Designing a minibinder against Caulobacter CC_3395

The target is CC_3395, a UPF0301 family protein from Caulobacter vibrioides. Its site is a patch of strands and surrounding loops that mixes nonpolar side chains with charged ones, mostly acidic. The binder is a helical miniprotein of 82 residues.

Target sequence: MASLIDDDDGEFLIGRLLVAMPGIEDPRFERTVLYLCAHDEDAAMGLAVNRPVEGLTVFELLNRLGVRSEIQAPSDLVLLGGPLERERGFVLHTDDFSSPDSTLPVADGVALTATRDALDAMASAIKRPRKSLLALGYAGWGPGQLEQELRDNVWLICDADEGLLFDEDHEHKWTRALAKLGITADHLSATAGRA

Starting binder: MRRRRLDFESLEDVIEFFMKRFARISGNFDPEEIREDLRAFLSNYPPEEWDDALLSFLRALARSGFPSALFLYFLFKRLRRQ

Predicted structure:
């Protein structure tokens, strides 16, 4: 019998979006939307959800990895999830798929799996999650690092929704996330006379 | 005050639990080296502390060249809280 999860996570930002401020100096995160998959007092882990790899479809990558598709090939692009472990695929997906040994539940029916099980599921007529995306690499934060970046206004915090997360229109995700906060990019540029 | 632990019967059970999962997500590593490091590390702790020790080992691995250990850290932390 599974026990209830202790809700210590209430002060952490698991399952939220981090939306890069227009003035962010690190070019790896310019106009980036990160989904925060895990967060505690010692670390955080997230995936960029709007940075496609030009010319690399999910079908193409699965084929190179020897994953045989039972369904018509997905045309969606593989994403760059962040700078760490770029050779490792991370699948963000709806929780109608789960692998007990390798799936990390995140929030609101969304989960993260980093093993071949999820790649096989994406290609399966039977196991395929209703929504999924495949990202190479992830963004990681050490103790206090994310918290300091938030204090420095590196990121805006936005509630996630399934439509924004899994939509194939990656180009507009950043402006759509800002719009959920009632913000336009022009407004941010004009505030306090900043360049 | 809530305390939870993974229910292991022996040191070798902890090691096999870890190795099975670490091998699935990490690319290049020497399995015998990691196994011996974990065995040596866990030998310093009584069985009731092995789950906390395992989490500490995973954080150390993540900092020392195995960043995929961070995913396992969060996964095992979640399993412990069940």
């Amino acid at each position: 019998m599974a026990s209830l999860i202790d809700d210590d996570d209430g002060e952490f930002l698991i399952g939220r979006l981090l939306v890069a401020m227009p003035g962010i100096e690190d070019p790896r995160f310019e106009r980036t939307v990160l989904y925060l998959c895990a967060h505690d007092e010692d670390a955080a882990m997230g995936l960029a959800v709007n940075r496609p790899v030009e010319g690399l479809t999910v079908f193409e990558l699965l084929n190179r990895l020897g994953v045989r598709s039972e369904i018509q090939a997905p045309s969606d692009l593989v994403l760059l999830g962040g700078p760490l472990e770029r050779e490792r695929g991370f699948v963000l997906h709806t929780d109608d798929f789960s692998s007990p040994d390798s799936t990390l539940p995140v929030a609101d029916g969304v989960a993260l799996t980093a093993t071949r099980d999820a790649l096989d599921a994406m290609a399966s007529a039977i196991k395929r999650p209703r929504k999924s995306l495949l990202a190479l690499g992830y963004a990681g934060w050490g103790p206090g690092q994310l918290e300091q970046e938030l204090r420095d206004n590196v990121w805006l915090i936005c509630d996630a929704d399934e439509g924004l997360l899994f939509d194939e229109d990656h180009e507009h995700k950043w402006t759509r996330a800002l719009a959920k906060l009632g913000i336009t990019a022009d407004h941010l540029s004009a505030t306090a006379g900043r360049a | 005050m809530r305390r939870r632990r993974l229910d292991f019967e022996s040191l070798e059970d902890v090691i096999e639990f870890f190795m099975k999962r670490f091998a699935r997500i990490s690319g290049n590593f020497d399995p015998e080296e990691i196994r011996e490091d974990l065995r040596a590390f866990l030998s310093n702790y009584p069985p009731e502390e092995w789950d906390d020790a395992l989490l500490s080992f995973l954080r150390a691995l993540a900092r020392s060249g195995f960043p995929s250990a961070l995913f396992l850290y969060f996964l095992f932390k979640r399993l412990r809280r069940q």

All structures and effects here come from computation, with no experiment behind them. Each variant is compared with the template, meaning the best design so far. Swaps are always in the binder.

1. F71→L, K77→L and R81→Q together are predicted to be damaging. In binder helix 4, F71 rests against target M45, L104, L112 and A114, which the smaller leucine only grazes. The other swaps remove salt bridges, from K77 to target D40 and E41 and from R81 to target D8. Any of these losses could contribute.

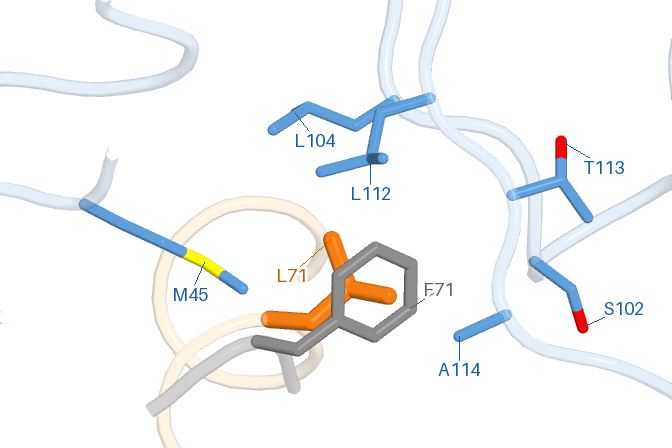
F71→L beside target M45, L104, L112 and A114, with the old side chain gray, the new one orange and target residues blue. In every panel, a dashed line is a polar contact in that particular model; the discussion ignores those that don't recur across predictions.

2. Combining K20→M, P67→D and F74→V is predicted to be severely damaging, and no reliable complex emerges. Valine is probably too short to replace F74 against target A38, H39, D40, A43 and L104, while aspartate at 67 would bring negative charge toward target E85. K20 has no stable contact to lose.

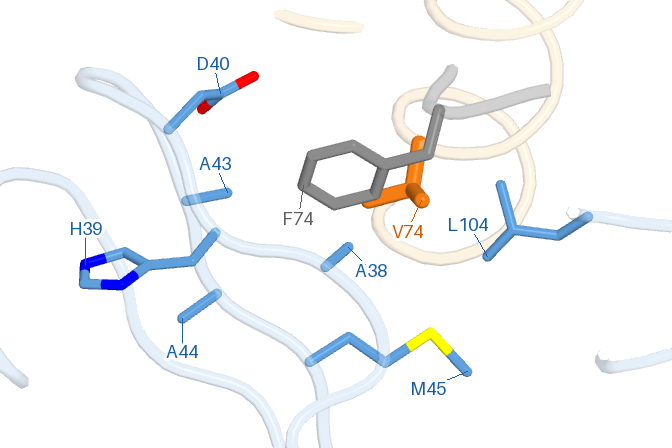
F74→V with target A38, H39, D40, A43 and L104.

3. I25→H, R59→K and P67→H are predicted to be advantageous. H25, in a binder loop, keeps the backbone hydrogen bond to target R88 and also reaches S102 and T115. K59, in helix 3, adds a salt bridge to target D42, and H67 adds contact with target L84. Each plausibly helps, and all three enter the template.

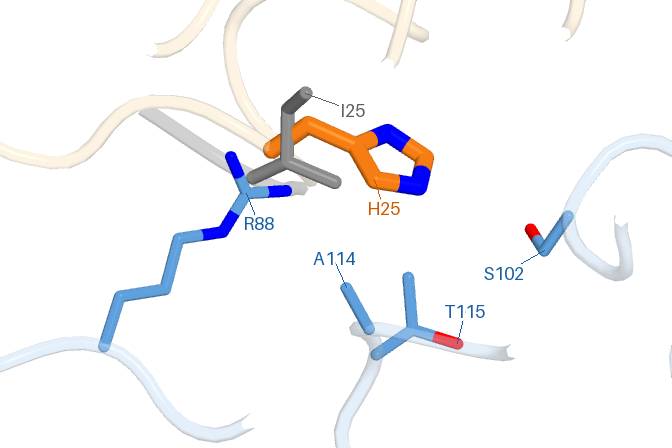
I25→H near target R88, S102 and T115.

4. For R21→K, F71→H and Y73→F, the prediction is severe damage, with no dependable binding mode. Histidine puts a polar ring into F71's nonpolar patch, and phenylalanine lacks the hydroxyl with which Y73 can hydrogen-bond to target D40. Lysine at least keeps the charge that pairs R21 with target D101.

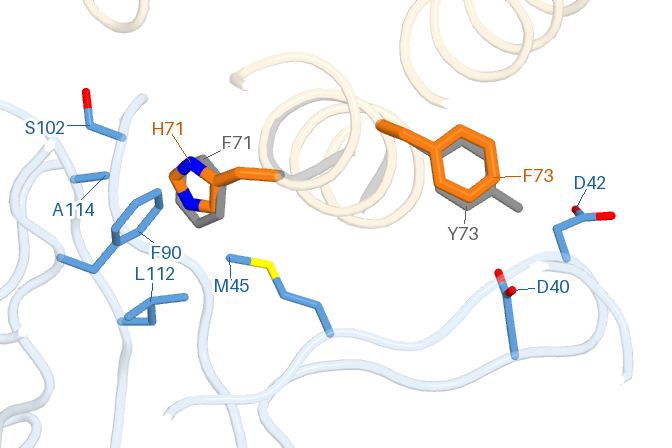
F71→H and Y73→F with target D40, M45, L112 and A114.

5. The pair S68→E and L70→I is predicted to be advantageous. Both old residues only skim the target, whereas E68 makes a backbone hydrogen bond to target Y138 and I70 settles against target A43, Y138 and G140. The binder also shifts: its R21 gives up the D101 salt bridge and replaces H25 as backbone partner of target R88. The gain may reflect this overall reseating, and both swaps are kept.

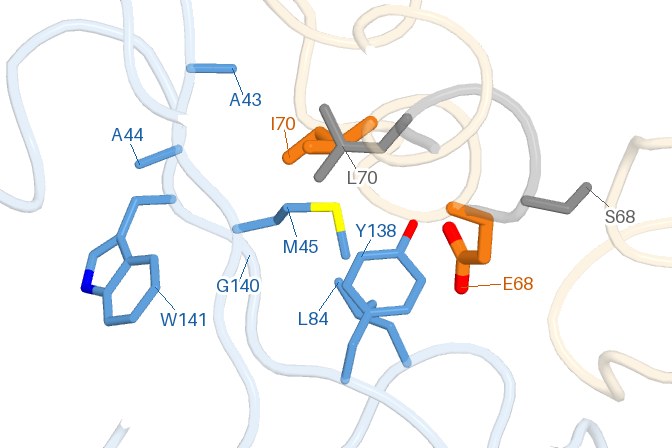
L70→I and S68→E around target A43, Y138 and G140.

6. I70→M, Y73→H and R81→P are predicted to be highly damaging, leaving the binder's placement uncertain. Flexible methionine may fit I70's space poorly, and histidine may fall short of the hydrogen bonds Y73 now makes to target D40 and D42. R81 no longer has a steady partner.

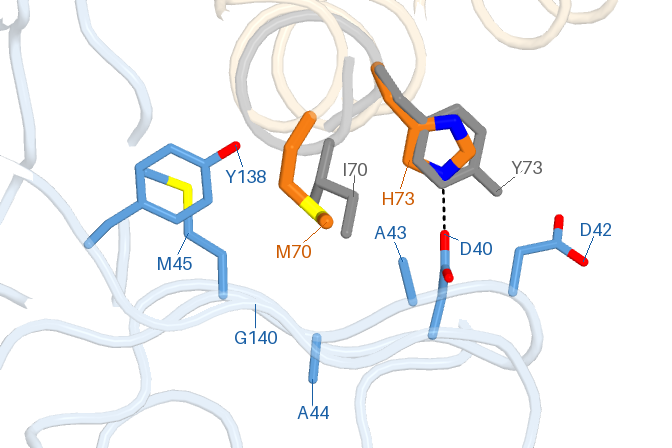
I70→M and Y73→H near target D40, D42, A43 and Y138.

7. Severe damage is predicted for H67→V, K77→Y and L79→I, which yield no trustworthy complex. H67 lies against target L84 and W141, and L79 against target D101. Their β-branched replacements may suit the helix or those surfaces less well, and tyrosine cannot form K77's salt bridge to target D40.

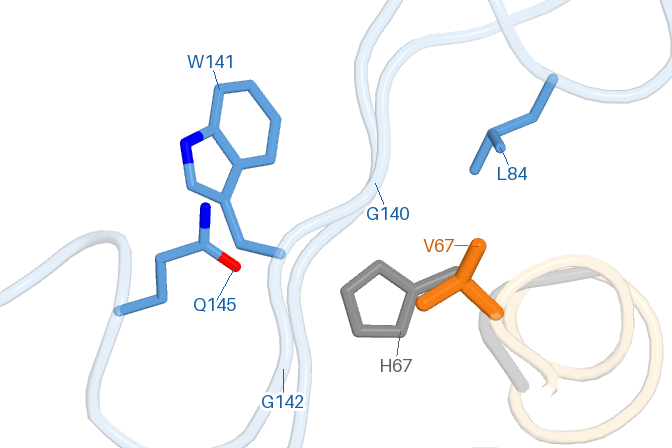
H67→V beside target L84 and W141.

8. G27→P, N28→A and A62→I are predicted to be advantageous. In helix 3, A62 only brushes target P143, but the larger I62 leans on target A43. Binder I70 also gains contact with target W141, and F74 with target M45. Positions 27 and 28 stay off the interface, so any benefit there is indirect, perhaps a stiffer loop. This becomes the template.

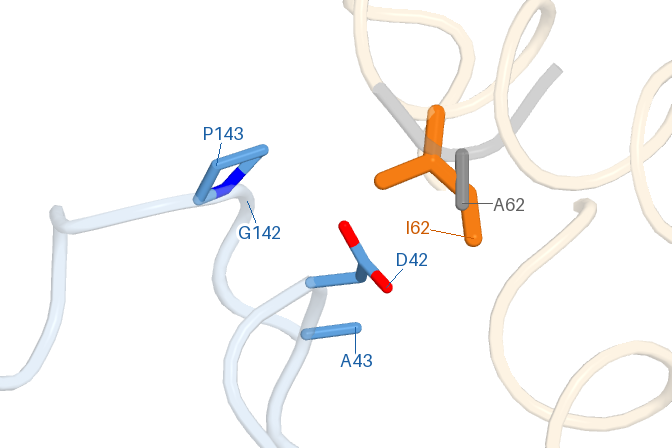
A62→I near target A43 and P143.

9. Together, Y73→E, F74→W and K77→F are predicted to be very damaging, and the complex cannot be placed reliably. All three positions face target D40. Glutamate would put like charge beside it, phenylalanine removes its salt bridge, and tryptophan may be too bulky for F74's space.

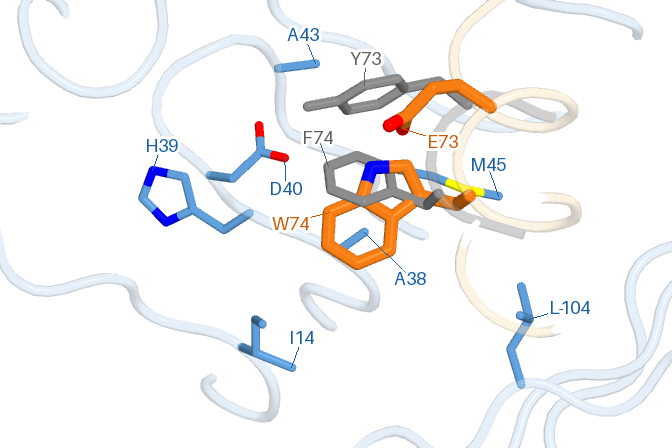
F74→W and Y73→E with target A38, H39, D40, A43 and M45.

10. A69→K with F71→H is predicted to be severely damaging, again without a credible binding mode. F71 now sits among target M45, F90, L112, A114 and Y138, where burying polar histidine is probably costly. However, A69 lies close to target Y138, and a long, charged lysine there could share the blame.

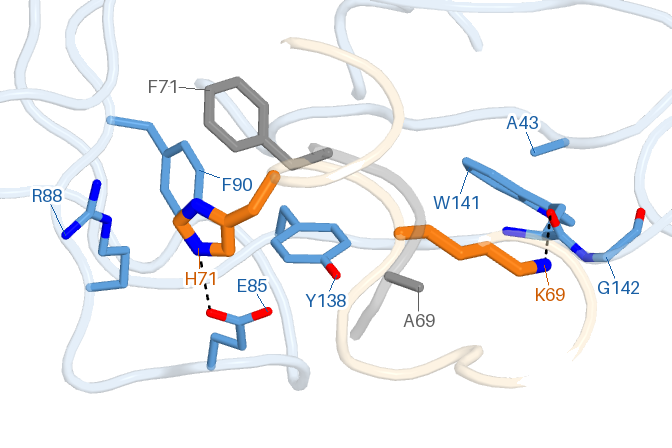
F71→H and A69→K near target R88, F90 and Y138.

11. L55→I, F71→P and R78→M are predicted to be tolerated, with essentially no change, so the template stays. P71 retains target M45, F90 and Y138 but loses L112, A114 and the backbone hydrogen bond to Y138. M78 covers target L104 and P105 as R78 does, suggesting that this contact needs no charge. Position 55 is off the interface.

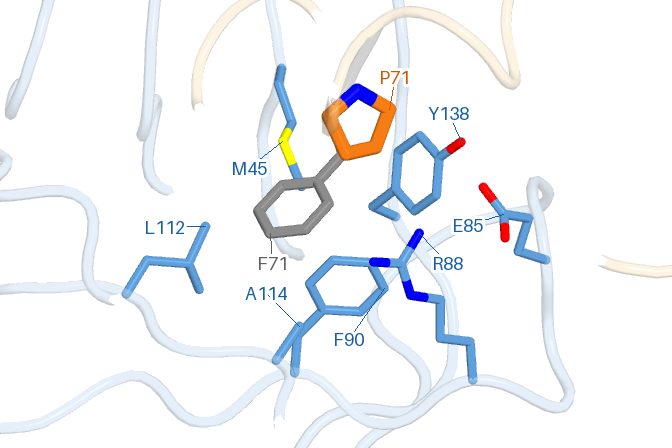
F71→P with target M45, F90, L112, A114 and Y138.

12. D13→E, P46→A and F71→P are likewise predicted to be neutral and are not kept. Positions 13 and 46 make no lasting target contact, and P71 again holds M45, F90 and Y138. A compact nonpolar ring apparently suffices here, perhaps helped by proline's ease near the start of a helix.

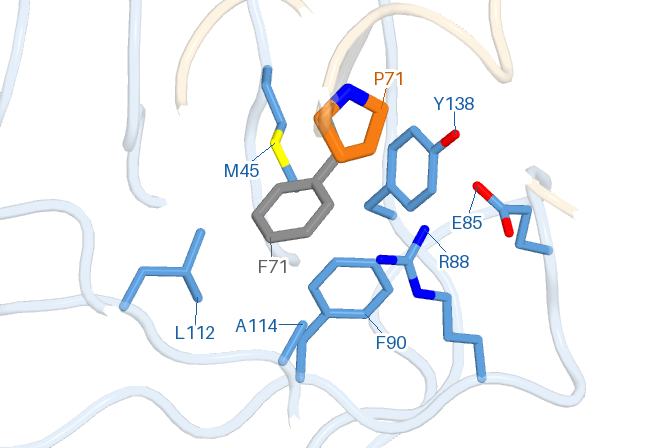
F71→P among target M45, E85, F90 and Y138.

13. The set F71→E, F74→M and L79→F is predicted to be strongly damaging. E71 forms a salt bridge with target R88, but it also carries charge into the nonpolar patch and close to acidic E85. M74 loses target H39, D40 and M45, while F79 simply keeps the D101 contact. The new bridge seems unable to repay these costs.

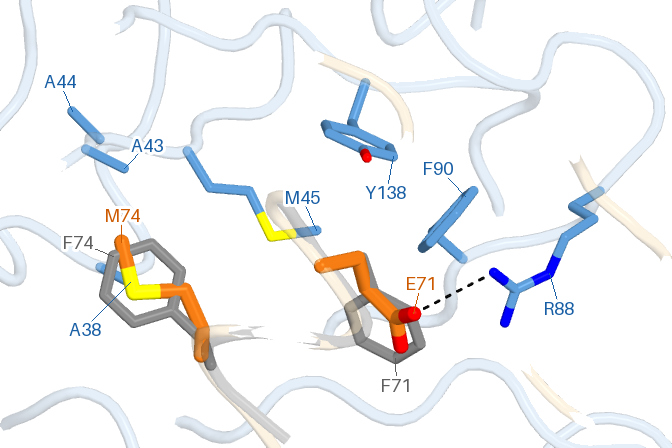
F71→E and F74→M with target A38, A43, M45, R88 and F90.

14. R2→M, F71→M and F74→H are predicted to be damaging. M71 keeps most of the nonpolar patch but loses target L112 and the backbone bond to Y138. H74 hydrogen-bonds to the backbone of target A43 yet lets go of A44 and M45, probably a poor trade. Position 2 has no steady contact.

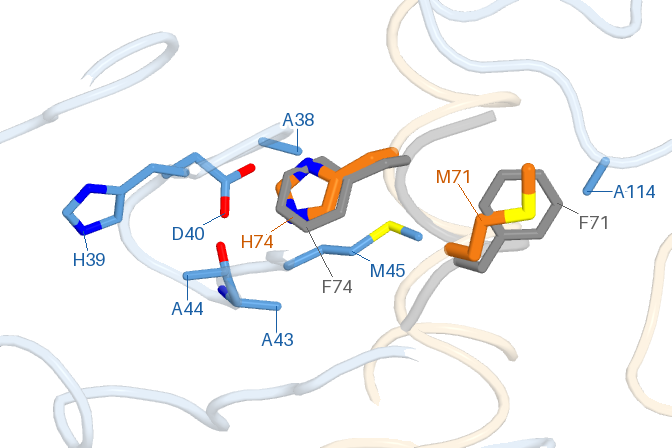
F74→H and F71→M near target A43, A44, M45 and A114.

15. A damaging effect is predicted for R21→L, E68→D and K77→M. L21 loses the backbone bond to target R88, although binder R24 picks one up. The shorter D68 still bonds to target Y138 but no longer reaches L84, and uncharged M77 gives up the salt bridge to target D40.

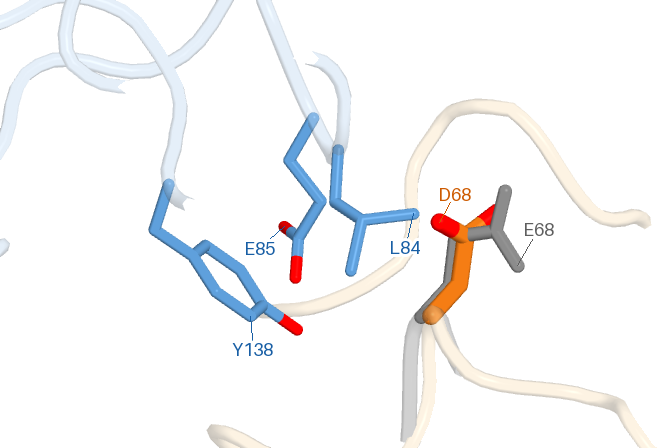
E68→D beside target L84, E85 and Y138.

16. R63→Y, F74→K and L79→E are predicted to be severely damaging. Y63 exchanges a salt bridge with target D42 for a hydrogen bond, and E79 hardly reaches target D101, whose charge it shares. K74 bridges to target D40 but abandons H39, A44 and M45, and binder Y73 loses its hold on D40. Charge appears a poor substitute for the ring at 74.

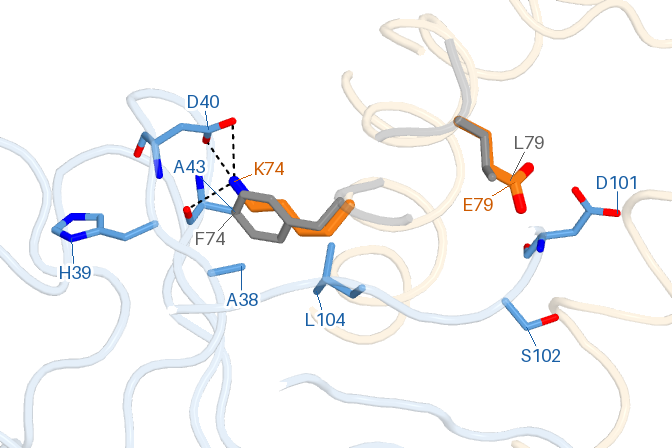
F74→K and L79→E with target H39, D40, A43 and D101.

The best design is variant 8, which carries I25→H, G27→P, N28→A, R59→K, A62→I, P67→H, S68→E and L70→I. It is predicted to be far better than the start, with a confidently modelled interface.

Final binder: MRRRRLDFESLEDVIEFFMKRFARHSPAFDPEEIREDLRAFLSNYPPEEWDDALLSFLKALIRSGFHEAIFLYFLFKRLRRQ

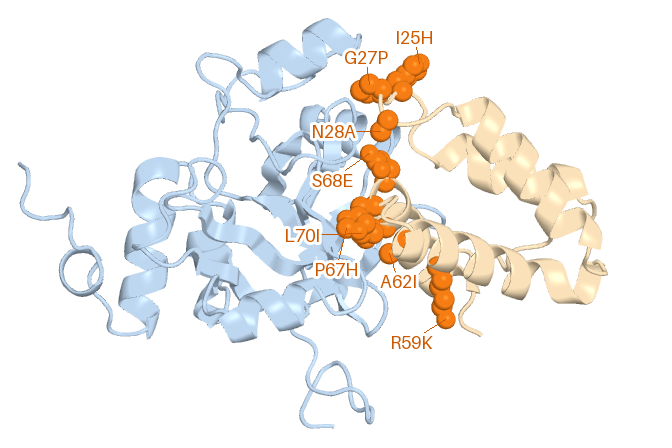
The whole final complex, with the target pale blue, the binder pale orange and side chains that differ from the start as orange spheres.

The predictions favor an interface built on binder helix 4, although the grouped swaps leave individual contributions uncertain. Its nonpolar center is I70 against target A43, Y138, G140 and W141, F71 against M45, F90 and their neighbors, and F74 along the A38–M45 stretch. Proline is tolerated at 71, whereas every variant that replaces F74 fares worse. H67 and E68 reach target L84 and make backbone bonds to Y138, and I62 adds cover over target A43.

Around this center, the models favor partners for the target's acids: positive K59 and R63 for D42, positive K77 for D40, and Y73 hydrogen-bonding to both. They argue against polar or charged side chains at 71 and 74, removing the charge at 77, and placing acids beside the target's own, even when a swap brings a new salt bridge.